User: Here is the target, an endonuclease domain-containing protein from Cytophagales: MPRHPYYAWLKPYARRLRNHSTPGEIRLWCEVLRARKFYGYQFNRQLSIGRYIADFACRKLSLVVELDGKSHQYKVEEDRIRDEFMQSLGYRVVRIAESEVMNNLDNVIRTLESYLPENKSE

And the starting nanobody: EVQLAESGGGLVEPGGSLRLSCAASGRSISDYTMGWGRQAPGKQRELVATINEYGITNYVDSVKGRFTISRDNAKNTVYLQMNSLKPEDTAVYYCNAVRFYNDADYETSWGQGTQVTVSS

Modelled complex:
């Protein structure tokens, strides 16, 4: 029985992040992901997964979508650790630049489509 | 709580094949993301293949095209078919089960492991 569950103290952080979405996060959510718009799959925004908060996640696809800002390059080791944790739970992590969502949304959609299952025998 | 028992490990020459089995008990695996991890001597455990409850698979690059994960929910069993084995695949292989209660909350279980040795 958990005495001090790790997830309970993370919920305030998850709520705070939802209130500070970037333009790319809003665009991707509203135009592509919400309300099962992406091929009928249910995505959740700013989902707590263990000690991390995923920008977007779809459990049925085992897919985490992360939007990266321009300063993200300086946090490569933290991203590796985060990705390894997500992968330990079965998630695939796709990272998409904020600028791609704002400037090349059709390309972002094609990238996400590459993670959809294929119905091929063998 | 799900219990996991691996079998099928052994000694094999490079280029050979092995099929690992993971028999689950205590709970049906139908609601679980199942997986295989491995740990070589002196290294951290790494997950190599997963299959979620919907049948969607994922593999690390080093085993893509050589390893195939599958599940048989009726037999409560998960398999790892390992082809074209290399010495660097030598490790203890562990079965893994992850159950999500909702999108954020989960539990994870590991088996006891089975040794795979690839040696010329």
């Amino acid at each position: 029985m958990p005495r001090h569950p790790y997830y309970a103290w993370l919920k305030p952080y998850a709520r705070r992040l939802r209130n500070h979405s970037t333009p790319g996060e809003i665009r991707l959510w509203c135009e592509v992901l919400r309300a099962r718009k992406f091929y009928g799959y249910q995505f959740n925004r700013q989902l707590s997964i263990g000690r991390y908060i995923a920008d977007f996640a779809c459990r049925k696809l085992s897919l985490v979508v992360e939007l990266d800002g321009k300063s993200h390059q300086y946090k490569v080791e933290e991203d590796r650790i985060r990705d390894e944790f997500m992968q330990s739970l079965g998630y695939r992590v796709v990272r998409i630049a904020e600028s791609e969502v704002m400037n090349n949304l059709d390309n972002v959609i094609r990238t996400l489509e590459s993670y959809l299952p294929e119905n091929k025998s063998e | 709580e799900v219990q996991l028992a691996e079998s099928g490990g052994g000694l094999v020459e490079p280029g050979g094949s092995l099929r690992l089995s993971c028999a689950a008990s205590g709970r049906s695996i139908s609601d679980y993301t199942m997986g295989w991890g491995r740990q070589a001597p002196g290294k951290q455990r790494e997950l190599v293949a997963t299959i979620n409850e919907y049948g969607i698979t994922n593999y690390v690059d080093s085993v893509k095209g050589r390893f195939t994960i599958s599940r048989d929910n009726a037999k409560n069993t998960v398999y790892l078919q390992m082809n074209s084995l290399k010495p660097e695949d030598t490790a203890v292989y562990y079965c893994n089960a992850v159950r999500f209660y909702n999108d954020a909350d989960y539990e994870t279980s590991w088996g006891q492991g089975t040794q795979v040795t690839v040696s010329s």

Where do they meet?

Model: The site spans target helix residues R59 to L61 and F85 to L89, plus nearby strands and loops. The binder reaches it mainly through CDR2 and CDR3. Numbering is sequential along each chain. All structures and binding effects here are computed, not measured.

User: In binder CDR2, N52 hydrogen-bonds to target S62 and the K60 backbone, and Y54 rests against K60. Is the N52Q, Y54D mutant a stronger or weaker binder?

Model: Far weaker, by prediction, with no reliable pose. Glutamine may be too long for those hydrogen bonds, and aspartate offers little packing surface. The starting sequence remains the working design.

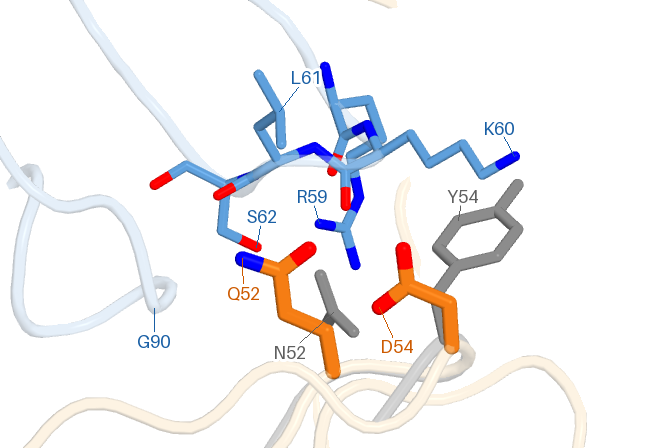
N52Q and Y54D overlaid on the earlier pose near target K60 and S62, with old side chains gray, new ones orange and target residues blue. The close-ups each come from a single predicted structure, whose polar contacts are dashed; the text follows the consensus of the predictions, so the two can differ.

User: E53 forms a salt bridge with target R59, and CDR3's Y106 packs against target F85 and L89. Would E53D with Y106L be preferred?

Model: No, the working design is predicted to bind far better. The mutant has no dependable pose. A shorter acid and a lost ring could each contribute.

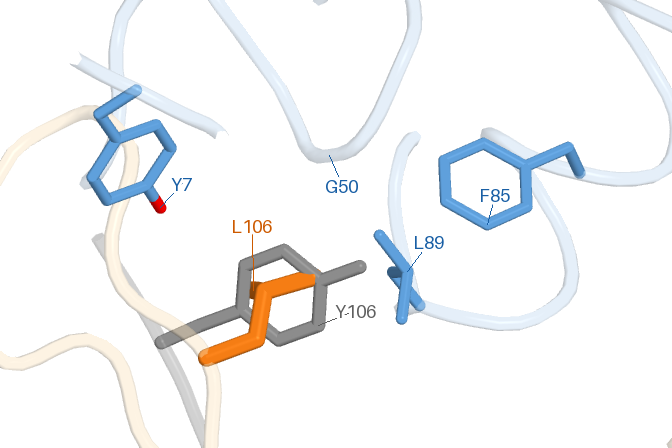
Y106L beside target F85 and L89.

User: CDR1's T33 hydrogen-bonds to target R59, while CDR3's R99 and N102 make no lasting contact. Could T33I, R99Y and N102S weaken the interaction?

Model: Yes, the predictions say so. I33 only grazes target R59 and its surroundings, and the other two still make no stable contact. Losing threonine's hydroxyl is a plausible cause.

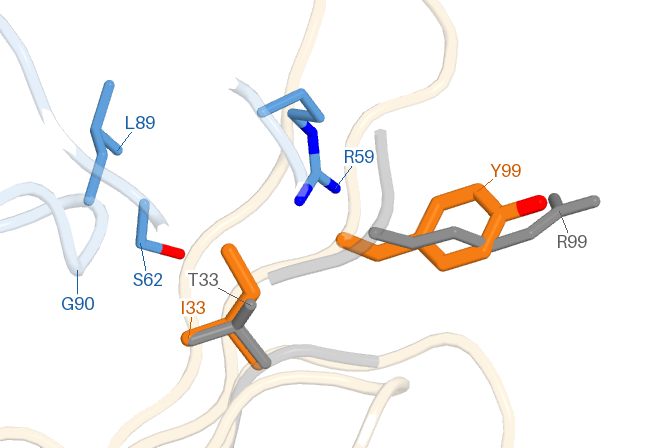
T33I and R99Y, with target R59, S62 and L89.

User: Neither Y101 nor T108 in CDR3 touches the target consistently. Do Y101P and T108R hurt binding?

Model: No, they are predicted to help, and this becomes the working design. R108 hydrogen-bonds to target S88, probably thanks to its longer reach. P101 makes no lasting contact, though it might stiffen the loop.

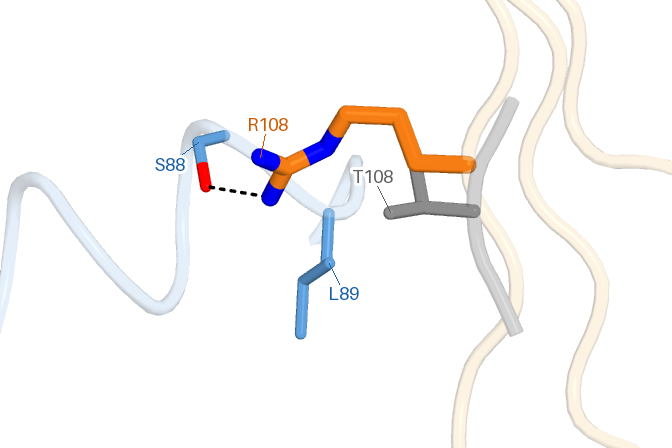
T108R beside target S88 and L89.

User: D103 lies against target L47, Y106 against target F85 and L89, and R108 bonds to target S88. Does binding get worse or better with D103E, Y106F and R108S?

Model: Worse, in the predictions. E103 and F106 keep their packing, and F106 adds target G50, but S108 lets go of S88. That lost bond is the likeliest explanation.

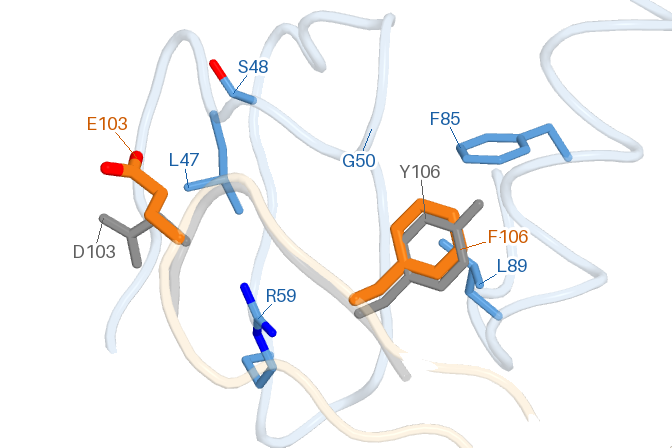
Y106F and D103E near target L47, F85 and L89.

User: Consider Y54K and I56R in CDR2, where Y54 meets target K60 and I56 meets target L61 and P117. Do they raise, lower or preserve binding?

Model: They lower predicted binding sharply, leaving no credible pose. Both bring positive charge near target K60, and arginine probably suits the nonpolar L61 and P117 poorly.

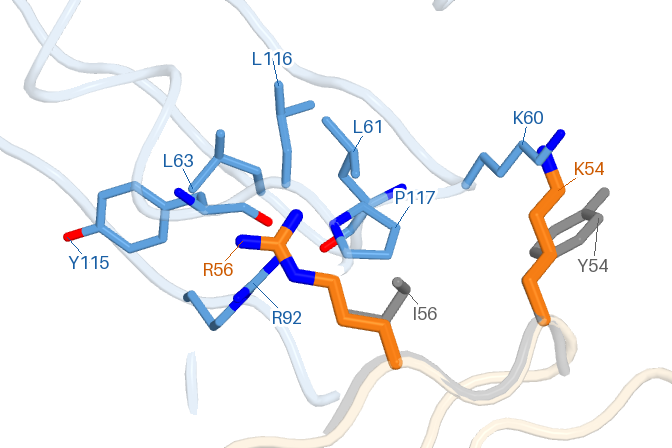
I56R and Y54K overlaid on the earlier pose near target K60, L61 and P117.

User: In CDR3, V98 packs against target L89, and F100 against target R59, L89 and Y91. Is the V98Q, F100N mutant stronger or weaker?

Model: Much weaker, as modelled, and its placement is uncertain. Polar amides are probably poor covers for the hydrophobic surface around target L89.

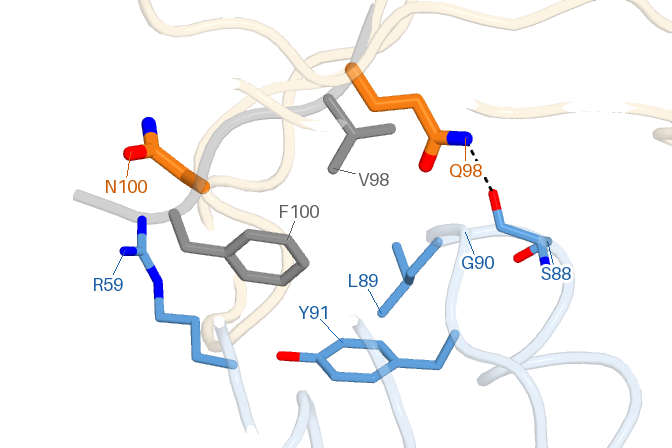
F100N and V98Q near target R59, L89 and Y91.

User: I56 contacts target L61 and P117, N58 target R92, and Y106 target F85 and L89. Would I56P, N58L and Y106K be preferred?

Model: No, predicted binding is far worse. L58 packs against target Q87 and R92, but P56 only brushes the target, K106 disengages, and binder N52 loses its backbone hydrogen bond. New contacts from binder L47, Y54 and A104 apparently cannot replace two hydrophobic anchors.

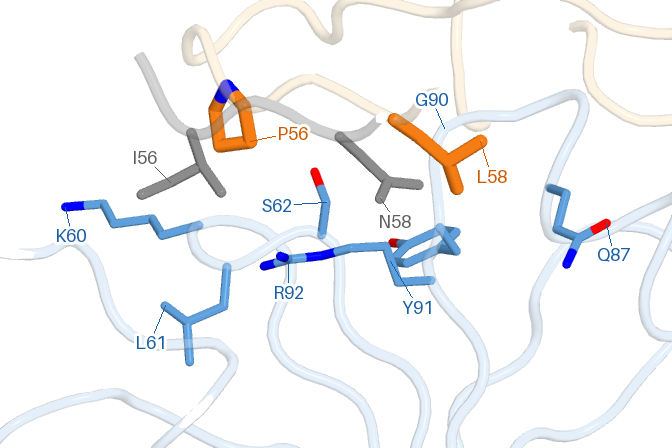
I56P and N58L near target L61, Q87 and R92.

User: In CDR3, A104 skims target S48 and G50, D105 has no stable partner, and R108 bonds to target S88. Could A104T, D105I and R108H weaken the interaction?

Model: Yes, they are expected to. T104 packs against target S48 and I105 stays unengaged, while H108 merely grazes target S88 and L89. Histidine may be too short to keep the bond.

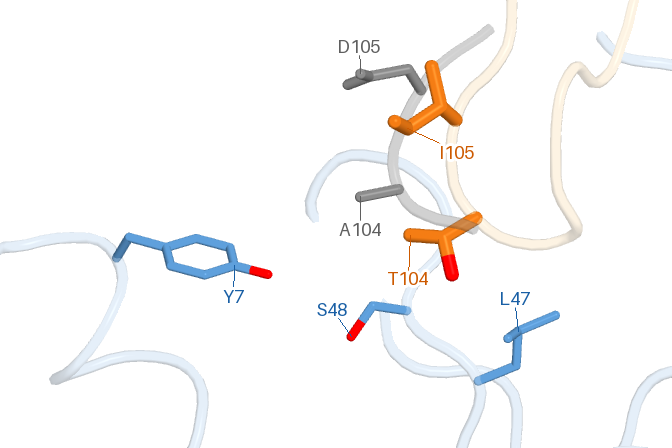
A104T and D105I, with target L47 and S48.

User: CDR3's N96 brushes target S88, V98 meets target L89, and F100 meets target R59, L89 and Y91. Do N96F, V98I and F100W hurt?

Model: No, predicted binding improves, making this the working design. All three keep their partners, binder L47 gains target Q87, and R108 adds a bond to the S88 backbone. Larger hydrophobic side chains may cover target L89 more fully, though no single edit can be credited.

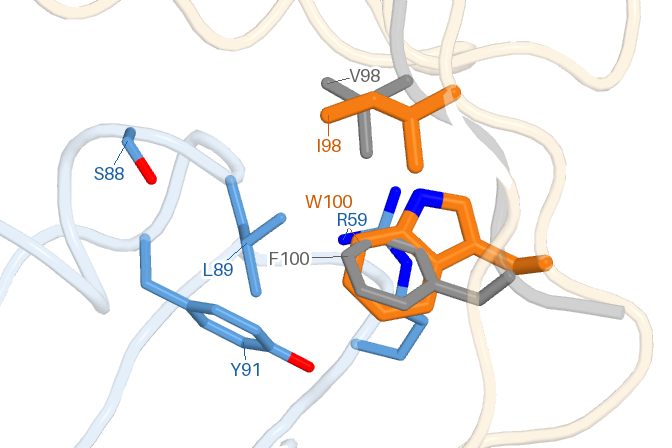
F100W and V98I near target R59, L89 and Y91.

User: CDR2's T50 sits against target G90, E53 pairs with target R59, and F96 grazes target S88. Is binding worse or better with T50V, E53W and F96L?

Model: Neither, by prediction, so the working design stays. V50 keeps G90, W53 trades the salt bridge for packing against target K60, L96 loses contact, and binder L47 leaves target Q87. The salt bridge seems replaceable, perhaps offset by the new packing.

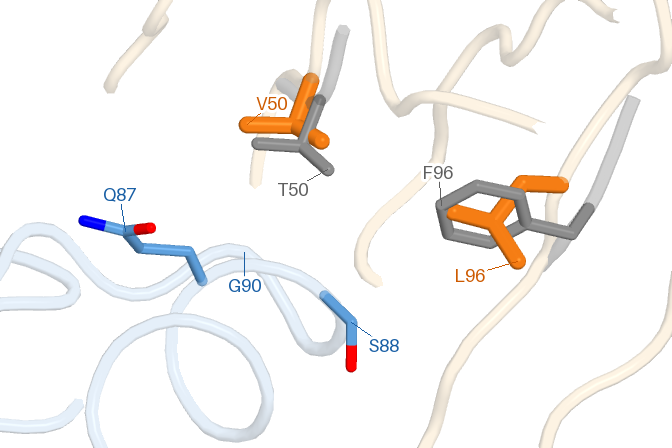
T50V and F96L near target S88 and G90.

User: Consider T33A and N58M. T33 bonds to target R59, while N58 bonds to the target Y91 backbone and rests against R92. Do they raise, lower or preserve binding?

Model: They lower it, in the model. M58 packs against target Q87, G90 and R92, but both old hydrogen bonds vanish, as does one from R108 to target S88. Extra packing apparently does not repay those losses.

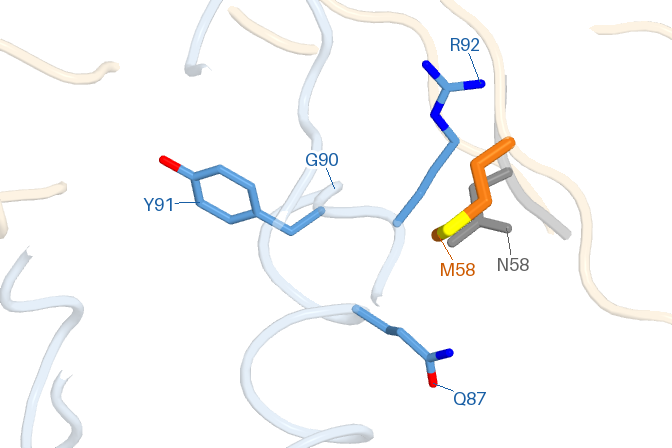
N58M near target Q87, Y91 and R92.

User: I56 touches target L61 and P117, and Y106 touches target F85 and L89. Is the I56L, Y106H mutant stronger or weaker?

Model: Weaker, as computed. L56 keeps only L61, and H106 only L89. Isoleucine's shape and a larger ring seem better at spanning two partners each.

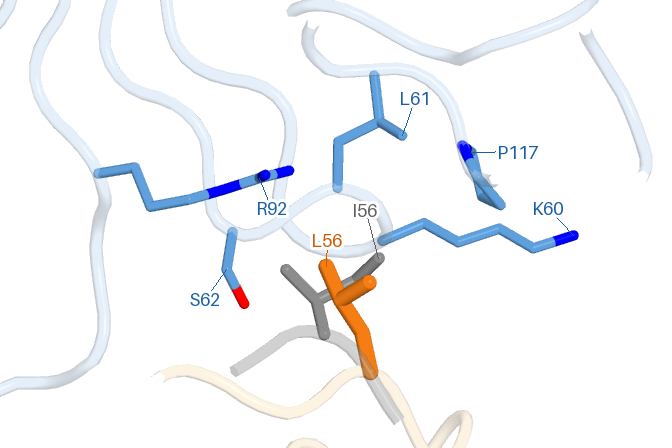
I56L near target L61 and P117.

User: I56 spans target L61 and P117, and A104 lightly touches target L47 through G50. Would I56T with A104R be preferred?

Model: No, the working design is predicted to bind better. T56 keeps L61 and bonds to the target K60 backbone, R104 packs against target S48, and N58 gains bonds to target G90 and R92. Losing P117 may outweigh these gains, or arginine may be poorly tolerated.

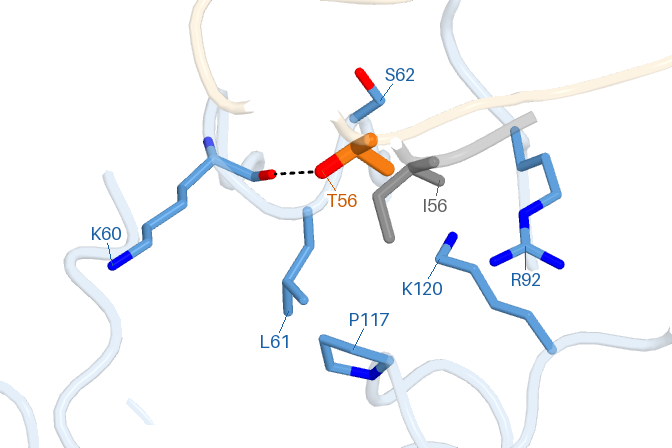
I56T near target K60, L61 and P117.

User: In CDR2, Y54 rests against target K60 and T57 grazes target R92. Could Y54L and T57Y weaken the interaction?

Model: Unlikely; they are predicted to strengthen it, and both are kept. L54 still packs against K60, Y57 still only grazes R92, and D103 stops packing against target L47. E53 gains a salt bridge to target K60, perhaps because the smaller leucine leaves room.

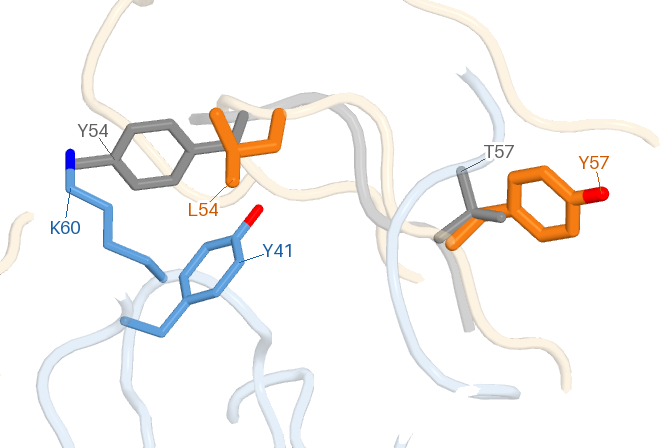
Y54L and T57Y, with target Y41 and K60.

User: Which design is best overall?

Model: This one, with a confidently modelled interface and far better predicted binding than the start: EVQLAESGGGLVEPGGSLRLSCAASGRSISDYTMGWGRQAPGKQRELVATINELGIYNYVDSVKGRFTISRDNAKNTVYLQMNSLKPEDTAVYYCFAIRWPNDADYERSWGQGTQVTVSS

It carries Y54L, T57Y, N96F, V98I, F100W, Y101P and T108R.

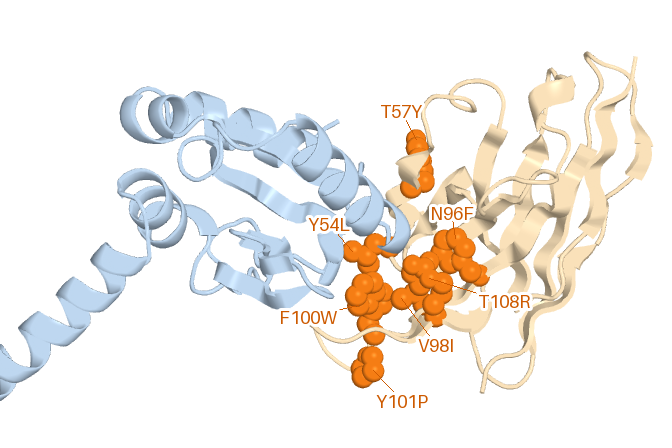
The final complex, with the target pale blue, the binder pale orange and changed side chains as orange spheres.

User: What does this target want from a binder?

Model: The predictions favor hydrophobic cover around target L89, from binder I98, W100 and Y106, with I56 spanning target L61 and P117 and L54 against target K60. They also favor well-placed polar partners: R108 for target S88, N52 for target S62 and the K60 backbone, and probably T33 and N58. E53 pairs with target R59 and K60, although tryptophan appears tolerable there.

They disfavor charge at binder 54 or 56, amides at 98 and 100, losing the ring at 106, and shortening R108. Since every mutant combines edits, these preferences for single positions remain inferences.